Fitting an antibody to a PepSY-like domain

A loop serine on the target sits where several side chains of the starting antibody's heavy chain converge. The target is a beta-lactamase-inhibitor-like PepSY-like domain-containing protein from Tenacibaculum, and the binder is an antibody Fv. Every structure and every effect on binding here is computed, not measured.

Target: MRIFVLLVFSVALSAFSQQKFEREYRIKIEEVPAEAKAFINKCKFDKKVKWYAEESQDGKTIEAKSCKNKYKYSVEFSSDGKIIDIEKTVKWKEIQKETKRNIKQTLSQKFKKFKIKKAQIQWKTDEDTYLKLMNRASKTTIKELFELIVKGKKESSYNLYEILFDTKGNIVKELKFAPQNTDNLEF

Starting antibody: VH: QVQLQESGGGLVQPRGSLKLSCAASGFIFSWFNMNWVRQAPGKGLEWVARIKIESNNYATYYADSVRDRFTISRDDSQSMLYLQMNNLKTEDTGIYYCVRDEANIGFDYWGQGTTLTVSS VL: DIQLTQSPSSLAVSAGEKVTMNCKSSQNLLQGNNNRSTRAWYRQKPGQSPKLLIYWGFIQHSGVPDRFTGSGSGTDFTLTISSVQAEDLAVYYCKQYSETPTFGGGTKLEIK

The two are predicted to dock like this:
């Protein structure tokens, strides 16, 4: 059973930035490693979990998507079931005030004008800490990353960017979307 | 459990040829880009070559020091990585590591290495 | 190709001391202001294969103690060990990830 694959094509521009490329397609639960299924069961998502394979220039991984407490989550695993990260989609206003200020400062230095289109909190940690985060253990402290889709104008034209920030507004990773592919992006 | 086991190292004279192998197990080999990294005696690490997965047309990349002499290849059905080395030089002497390239992380698993000695 | 220069080449410290090692690239490897995602640090203990410590410039790999931290941006990156322990005796390598990955020359850490 295959669902329509959402393709985000990014083409590397010259020598200045690498384009984003990812291809996702549904996979059956039988194709998912037992360790990944066990971890997802412990997360106690509110809705049926959808499983995907994701291909990129860096290899192929497995991704689980579902909802918990009104939030959309994406959990990425290696082919052997090792968890790579968790992403939580949030509204911009839900991000802490100081972090928002730092990120906006960096964006203002980079772009003449910009608009934040989507925000995700990304977690990279150990399995026990992931479970504490997902099951609302209070006072769980972790370094969070903030993945933003930003529409930005440098000189005369707008482009769409995927930028990963830390809490101090430092850029961890930046990818520019090809103009032709920006109309097909799913937020 | 992820395992990478290199073999095929040995003593070779200059201008000779040798083929290294790496047997992979404990993971879906065809899902990972793979690399060779070498280390000369008492020296640092040097990346040698990379081969990507089928969806990237098995694209290959080489360090300048080995380009046109070395050929990286893979057999996904047997979970094997190879390095064909031709026109060997004394500076090719070292330990050769088979390395898994994990998406979004990097070089996360390394084999124990196989030793190549190029000496007259 | 992109060259990585590590400093110092070696150092000796007592257990409990703080250590900082530096890595400088010949050019900004993070095209489009992507400063950290290509940086990694590896530890190679005597007689062993290298082991990943830090990726994306500051993310600790699974099982790496909290005393190991990575920082920096642009062309300058650092690895810090906040309180060195005897088992930290090793050579440490920085690496950049691109189409043609390269390693720094290494920093040898000795414990008195």
């Amino acid at each position: 059973m295959r669902i329509f694959v959402l393709l985000v094509f990014s083409v590397a521009l010259s020598a200045f930035s690498q384009q984003k490329f990812e291809r996702e397609y549904r996979i059956k639960i039988e194709e998912v490693p037992a360790e990944a299924k066990a971890f997802i069961n412990k997360c106690k998502f509110d809705k049926k979990v959808k499983w995907y394979a994701e291909e990129s220039q860096d290899g192929k991984t497995i991704e689980a998507k579902s909802c918990k407490n009104k939030y959309k989550y994406s959990v990425e695993f290696s082919s052997d079931g090792k968890i790579i990260d968790i992403e939580k989609t949030v509204k911009w206003k839900e991000i802490q005030k100081e972090t928002k200020r730092n990120i906006k400062q960096t964006l203002s230095q980079k772009f003449k004008k910009f608009k934040i289109k989507k925000a995700q909190i990304q977690w990279k940690t150990d399995e026990d800490t992931y479970l504490k985060l997902m099951n609302r253990a209070s006072k769980t402290t972790i370094k969070e990353l903030f993945e933003l889709i930003v529409k930005g104008k440098k000189e005369s034209s707008y482009n769409l960017y995927e930028i990963l920030f830390d809490t101090k507004g430092n850029i961890v990773k930046e990818l520019k979307f090809a103009p032709q592919n920006t109309d097909n992006l799913e937020f | 459990q992820v395992q990478l086991q290199e073999s095929g190292g040995g003593l070779v004279q200059p201008r000779g040829s040798l083929k290294l192998s790496c047997a992979a197990s404990g993971f879906i080999f065809s899902w990972f880009n793979m690399n060779w990294v070498r280390q000369a005696p008492g020296k640092g690490l040097e990346w040698v070559a990379r081969i990507k997965i089928e969806s990237n047309n098995y694209a290959t990349y080489y360090a300048d020091s080995v380009r046109d002499r070395f050929t990286i290849s893979r057999d996904d059905s047997q979970s094997m990585l190879y390095l064909q080395m031709n026109n060997l030089k004394t500076e090719d002497t070292g330990i050769y590591y088979c390395v898994r390239d994990e998406a979004n992380i990097g070089f996360d698993y390394w084999g124990q290495g196989t030793t190549l000695t190029v000496s007259s | 190709d992109i060259q990585l220069t590590q400093s110092p080449s070696s150092l000796a410290v007592s257990a409990g001391e703080k250590v900082t090692m530096n890595c400088k690239s010949s050019q900004n490897l993070l095209q489009g202001n992507n400063n950290r995602s290509t940086r990694a640090w590896y530890r190679q203990k005597p007689g062993q294969s290298p082991k990943l410590l830090i990726y994306w410039g500051f993310i600790q790999h699974s099982g790496v103690p909290d005393r190991f931290t990575g920082s920096g941006s642009g062309t300058d990156f650092t690895l810090t060990i906040s309180s060195v322990q005897a088992e930290d005796l090793a050579v440490y390598y920085c690496k950049q990830y691109s189409e043609t990955p390269t390693f720094g020359g290494g920093t040898k850490l000795e414990i008195k």

Numbering runs sequentially along each chain. Residues marked heavy or light belong to the antibody, and each mutant is built on, and compared with, the best design so far.

Does light Ile59→Thr disrupt association with the target? Prediction: yes, severely. The isoleucine, in CDR-L2, rests against target Lys124, and with threonine the model finds no convincing complex. A smaller, polar side chain probably covers the lysine's hydrocarbon stem less well.

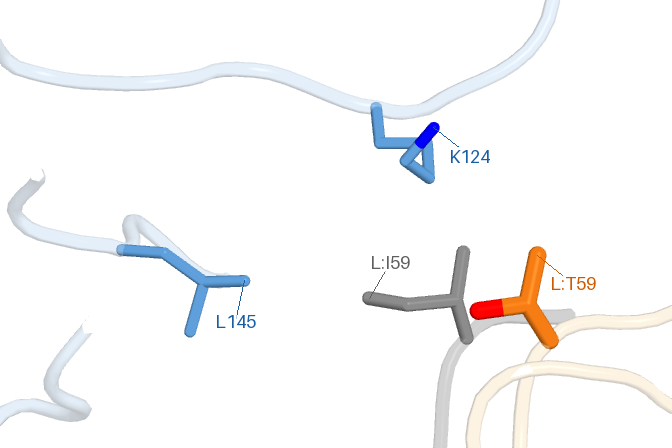
Light Ile59→Thr near target Lys124 and Leu145, with the old side chain gray, the new one orange and target residues blue. Here and below, any dashes link polar atoms that lie close in one sampled model; the text follows the consensus of the predictions, so the two can differ.

Does binding survive heavy Ile28→Leu intact? Prediction: yes, and it improves. Both side chains lie against target Ser79 from CDR-H1. Elsewhere, heavy Glu102 gains a hydrogen bond to target Ser78, heavy Ala103 meets target Gly59 and light Asn35 meets target Val172, while light Tyr55 eases off target Lys124. Moving the side chain's branch may let the antibody settle differently. Leucine is kept.

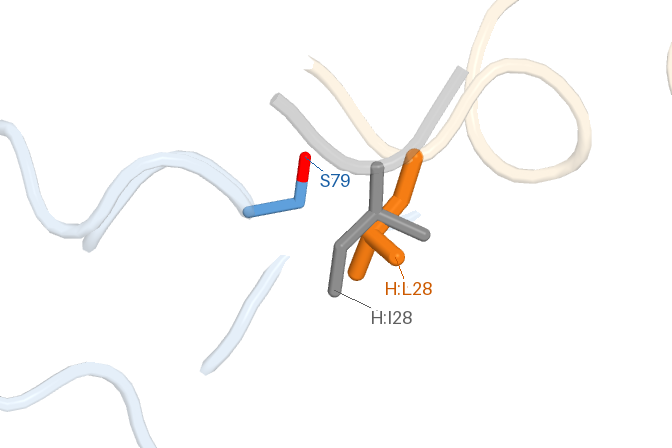
Heavy Ile28→Leu beside target Ser79.

Is binding gained or reduced with heavy Arg100→Lys and light Ser37→Asn/Phe58→Ser/Tyr97→Phe? Prediction: greatly reduced. Heavy Arg100 has a salt bridge to target Asp80, and light Ser37 hydrogen-bonds with the backbone of target Val172. Light Phe58 leans on target Lys143 and Leu145, while light Tyr97 grazes target Asp58. The mutant has no reliable docking, and this result alone cannot assign blame.

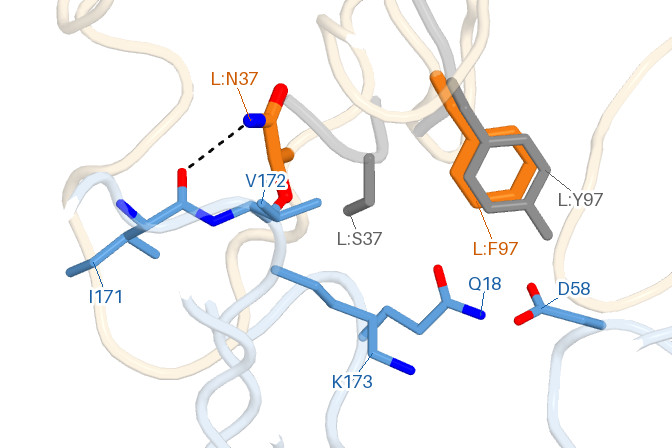
Light Ser37→Asn/Tyr97→Phe with target Asp58, Ile171, Val172 and Lys173.

Would a heavy Trp31→Phe mutant lose its grip? Prediction: yes, its grip would loosen sharply. The CDR-H1 tryptophan spreads over target Lys60, Thr61, Ile62 and Ser79, and shares a backbone hydrogen bond with Lys60. No dependable complex emerges with phenylalanine, whose smaller ring may fill the space less well in this background.

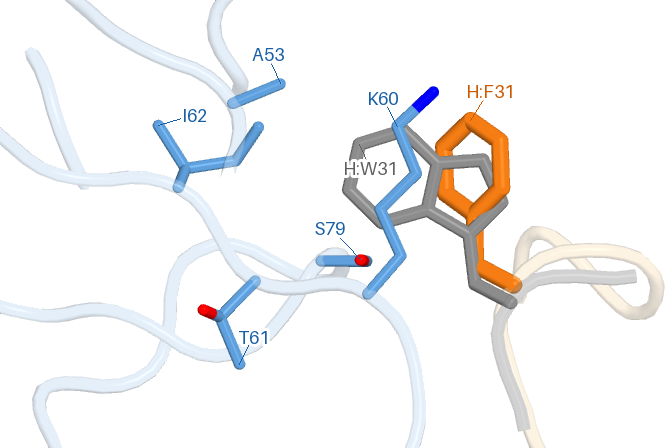
Heavy Trp31→Phe among target Ala53, Lys60, Thr61, Ile62 and Ser79.

Does heavy Ala103→Val disrupt association? Prediction: yes, badly. This CDR-H3 alanine sits against the target loop at Asp58 and Gly59, and valine leaves the placement uncertain. Glycine lets a partner come right up to the backbone, so there is probably little room for extra methyl groups.

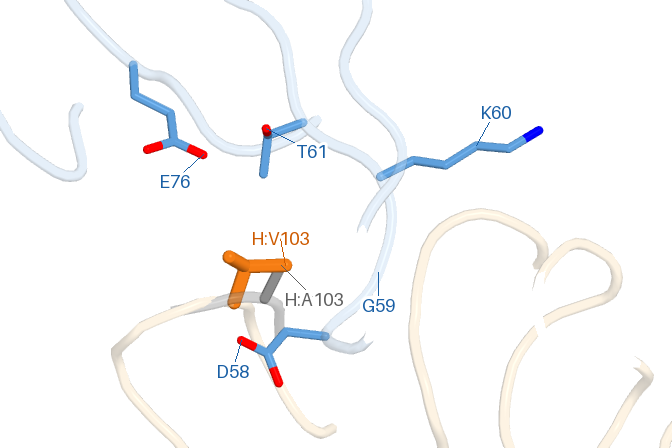
Heavy Ala103→Val near target Asp58, Gly59 and Lys60.

Does binding survive heavy Trp31→Phe/Asp101→Asn and light Asn33→Gly/Asn35→Glu intact? Prediction: yes, and it improves. Heavy Phe31 keeps the backbone bond and touches target Lys60 and Ser79, though not Thr61 or Ile62. Heavy Asn101 only brushes target Asp58, as the aspartate did, but brings no negative charge. In CDR-L1, light Gly33 edges toward target residues 171–174, light Glu35 gives up the asparagine's contacts with target Val172 and Lys173, and light Asn34 gains a hydrogen bond to the backbone of target Glu174.

Phenylalanine alone fared poorly, so its companions apparently compensate, perhaps through less repulsion or a more flexible loop. All four mutations are kept.

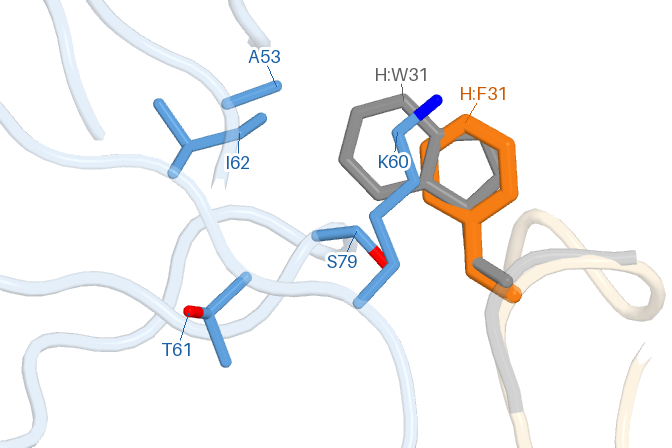
Heavy Trp31→Phe with target Lys60, Thr61, Ile62 and Ser79.

Is binding gained or reduced with light Arg36→Leu? Prediction: reduced. This CDR-L1 arginine forms a salt bridge with target Asp166 and lies along Asn170 and Val172. Leucine retains only the Val172 contact, suggesting that the site prefers a long side chain with a polar, positive tip.

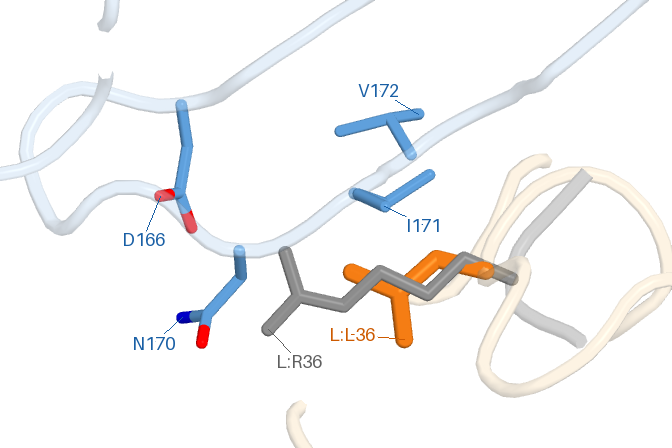
Light Arg36→Leu near target Asp166, Asn170 and Val172.

Would a mutant with heavy Arg100→Phe/Glu102→Gln and light Tyr55→Phe/Trp56→Leu lose its grip? Prediction: yes, by a wide margin. Heavy Arg100 pairs with target Asp80, and heavy Glu102 hydrogen-bonds to target Ser78 despite that nearby acid. Light Tyr55 is marginal, but light Trp56 covers target Lys124, Leu164 and Lys173. The model cannot place the mutant with confidence. Losing the salt bridge or the broad ring could be responsible, though neither is tested alone.

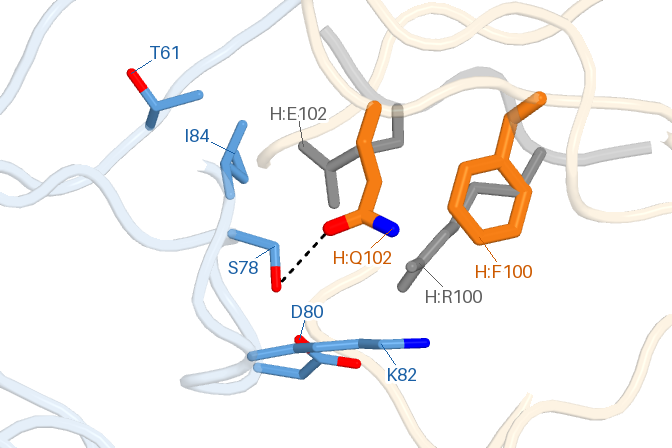
Heavy Arg100→Phe/Glu102→Gln near target Ser78, Asp80 and Ile84.

Does light Ser37→Asn on its own disrupt association? Prediction: yes, severely. The serine touches target Lys173 and pairs backbone to backbone with Val172. No credible complex forms with asparagine, which may be too bulky for such a close approach. It could therefore account for the poor showing of the earlier mutant containing it.

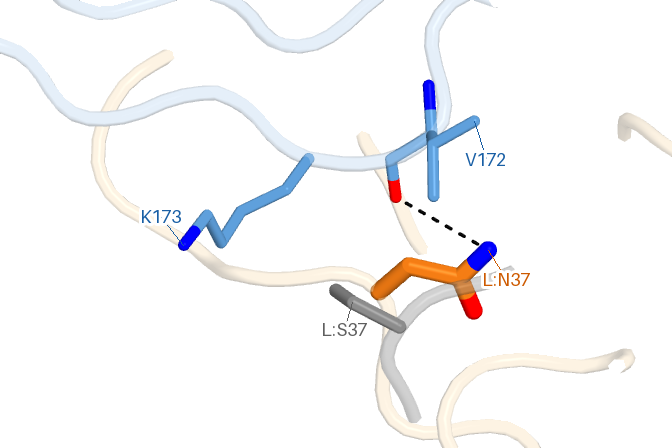
Light Ser37→Asn beside target Val172 and Lys173.

Does binding survive heavy Phe32→Thr intact? Prediction: yes, and it improves greatly. The CDR-H1 ring only skims target Ser78, Ser79 and Asp80, and threonine merely skims Ser79. Around it, though, heavy Val2 now reaches target Asp80, and heavy Phe27 settles on both Ser79 and Asp80. Heavy Phe31 leaves target Ser79, and heavy Asn33 and Asn56 lose hydrogen bonds to the target backbone. Removing a bulky, little-used ring seems to let its neighbours fit better. Threonine is kept.

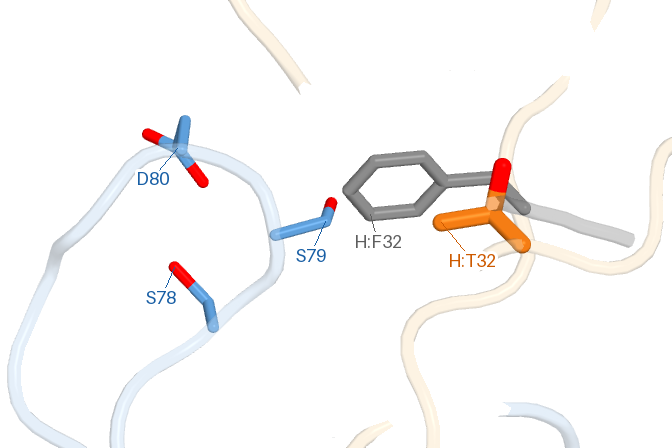
Heavy Phe32→Thr near target Ser78, Ser79 and Asp80.

Is binding gained or reduced with heavy Phe31→Tyr? Prediction: neither; it is about the same. Tyrosine preserves the backbone bond and the contacts with target Lys60, Thr61 and Ile62, but drops Ala53. Heavy Asn33 regains its bond to the backbone of target Gln57. The added hydroxyl finds no steady partner, and phenylalanine stays.

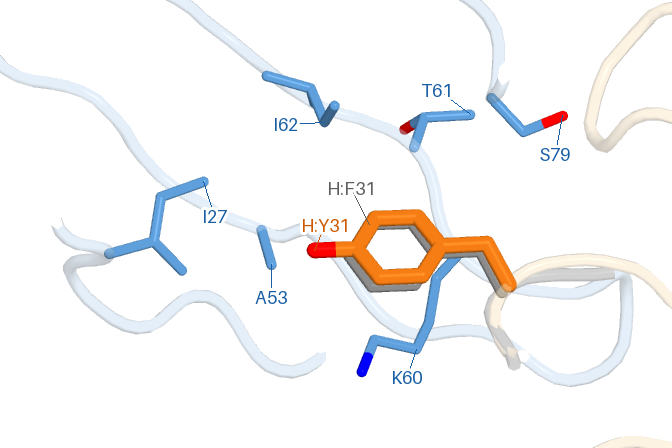
Heavy Phe31→Tyr among target Ala53, Lys60, Thr61 and Ile62.

Would a heavy Leu28→Tyr mutant lose its grip? Prediction: no, its grip stays much the same. Leucine now rests on target Pro33 and Ile62, with a backbone bond to Ser79. Tyrosine keeps these and adds a hydrogen bond to the backbone of target Glu31. Meanwhile heavy Phe31 trades target Ala53 and Thr61 for Ser79, so gains and losses may cancel. Leucine stays.

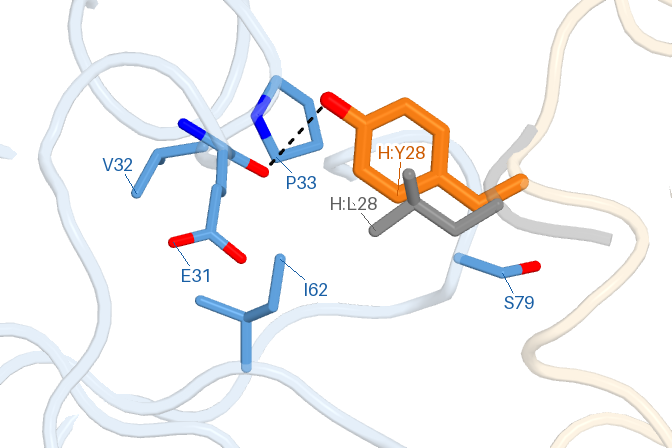
Heavy Leu28→Tyr with target Glu31, Pro33, Ile62 and Ser79.

Do heavy Phe31→Tyr/Ser55→Ala and light Gly57→Leu/Tyr97→Ser disrupt association? Prediction: no, it is essentially unaffected. Heavy Tyr31 sits as before, heavy Ala55 touches target Glu55 without the serine's hydrogen bond, and light Leu57 stays clear of the target. Light Ser97 loses the tyrosine's bond to target Asp58. Light Arg36 swaps its salt bridge for a bond to the backbone of target Ile171, and heavy Asn33 and Lys52 bond to target Gln57. These polar contacts appear exchangeable, and none of the mutations is kept.

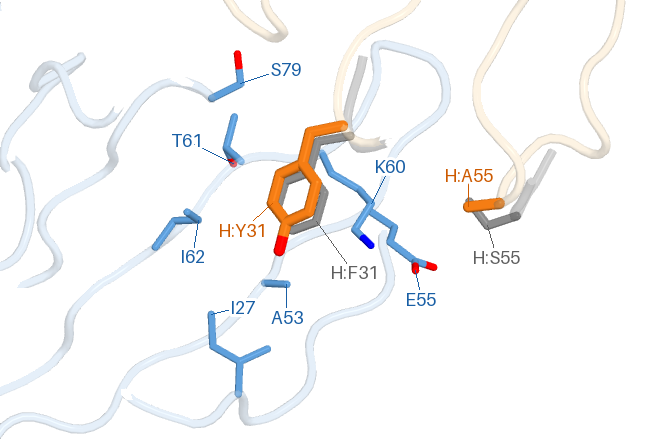
Heavy Phe31→Tyr/Ser55→Ala near target Glu55, Lys60, Thr61 and Ile62.

Does binding survive heavy Gly26→Arg intact? Prediction: yes, with little change. Both residues make only glancing contact with target Asp80 from the edge of CDR-H1. Opposite charges are near each other but form no salt bridge, and glycine stays.

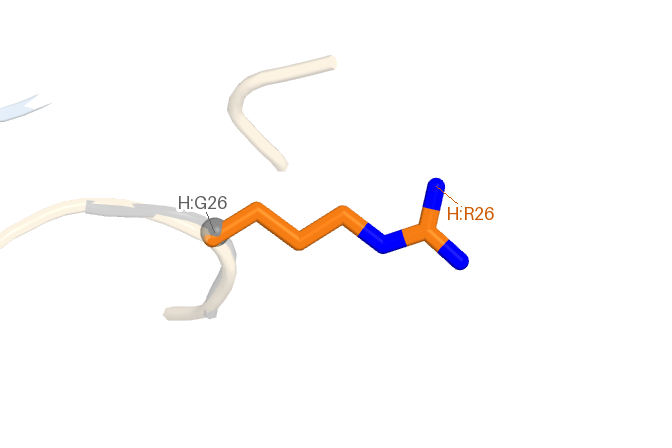
Heavy Gly26→Arg, with no target residue close enough to draw.

Is binding gained or reduced with heavy Ser55→Leu/Asn101→Glu/Glu102→Leu/Ile105→Thr? Prediction: greatly reduced. Heavy Ser55 hydrogen-bonds to target Glu55, heavy Glu102 bonds to target Ser79, and heavy Ile105 rests on target Ile84. The mutations remove those side chains and put an acid near target Asp58. No trustworthy complex results, and the individual effects cannot be separated.

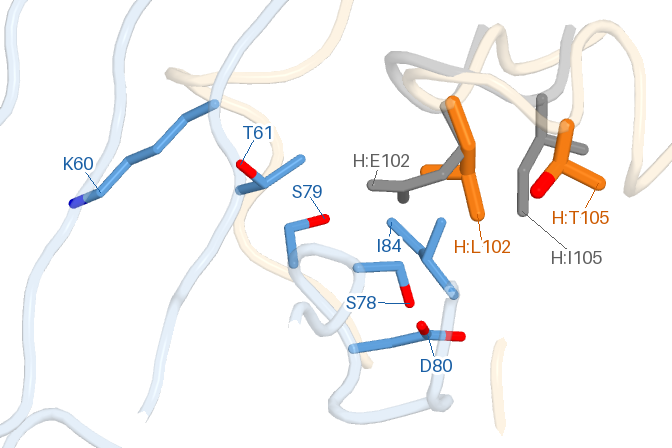
Heavy Glu102→Leu/Ile105→Thr near target Ser78, Ser79, Asp80 and Ile84.

The best design overall carries heavy Ile28→Leu/Trp31→Phe/Phe32→Thr/Asp101→Asn and light Asn33→Gly/Asn35→Glu. Its interface is modelled with confidence, and its predicted binding is far better than the starting antibody's.

Final antibody: VH: QVQLQESGGGLVQPRGSLKLSCAASGFLFSFTNMNWVRQAPGKGLEWVARIKIESNNYATYYADSVRDRFTISRDDSQSMLYLQMNNLKTEDTGIYYCVRNEANIGFDYWGQGTTLTVSS VL: DIQLTQSPSSLAVSAGEKVTMNCKSSQNLLQGGNERSTRAWYRQKPGQSPKLLIYWGFIQHSGVPDRFTGSGSGTDFTLTISSVQAEDLAVYYCKQYSETPTFGGGTKLEIK

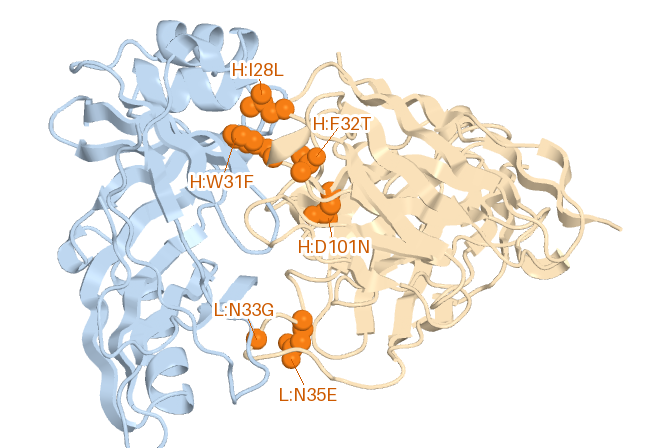
The final complex, with the target pale blue, the antibody pale orange and side chains that differ from the start shown as orange spheres.

The predictions favor a heavy chain fitted closely around target Ser78–Asp80 and Asp58–Ile62. That means leucine or tyrosine at heavy 28, an aromatic ring at heavy 31, compact threonine at heavy 32 and tiny alanine at heavy 103. Heavy Arg100 and Glu102 supply polar contacts with the Ser78–Asp80 loop, although neither is varied alone.

On the light chain, they favor arginine at 36 near target Asp166, small serine at 37 against target Val172 and hydrophobic isoleucine at 59 on target Lys124, with Trp56 providing broad cover alongside. They argue against extra bulk at heavy 103 or light 37, leucine at light 36 and threonine at light 59. An added charge or hydrogen bond at the rim brings no clear predicted gain.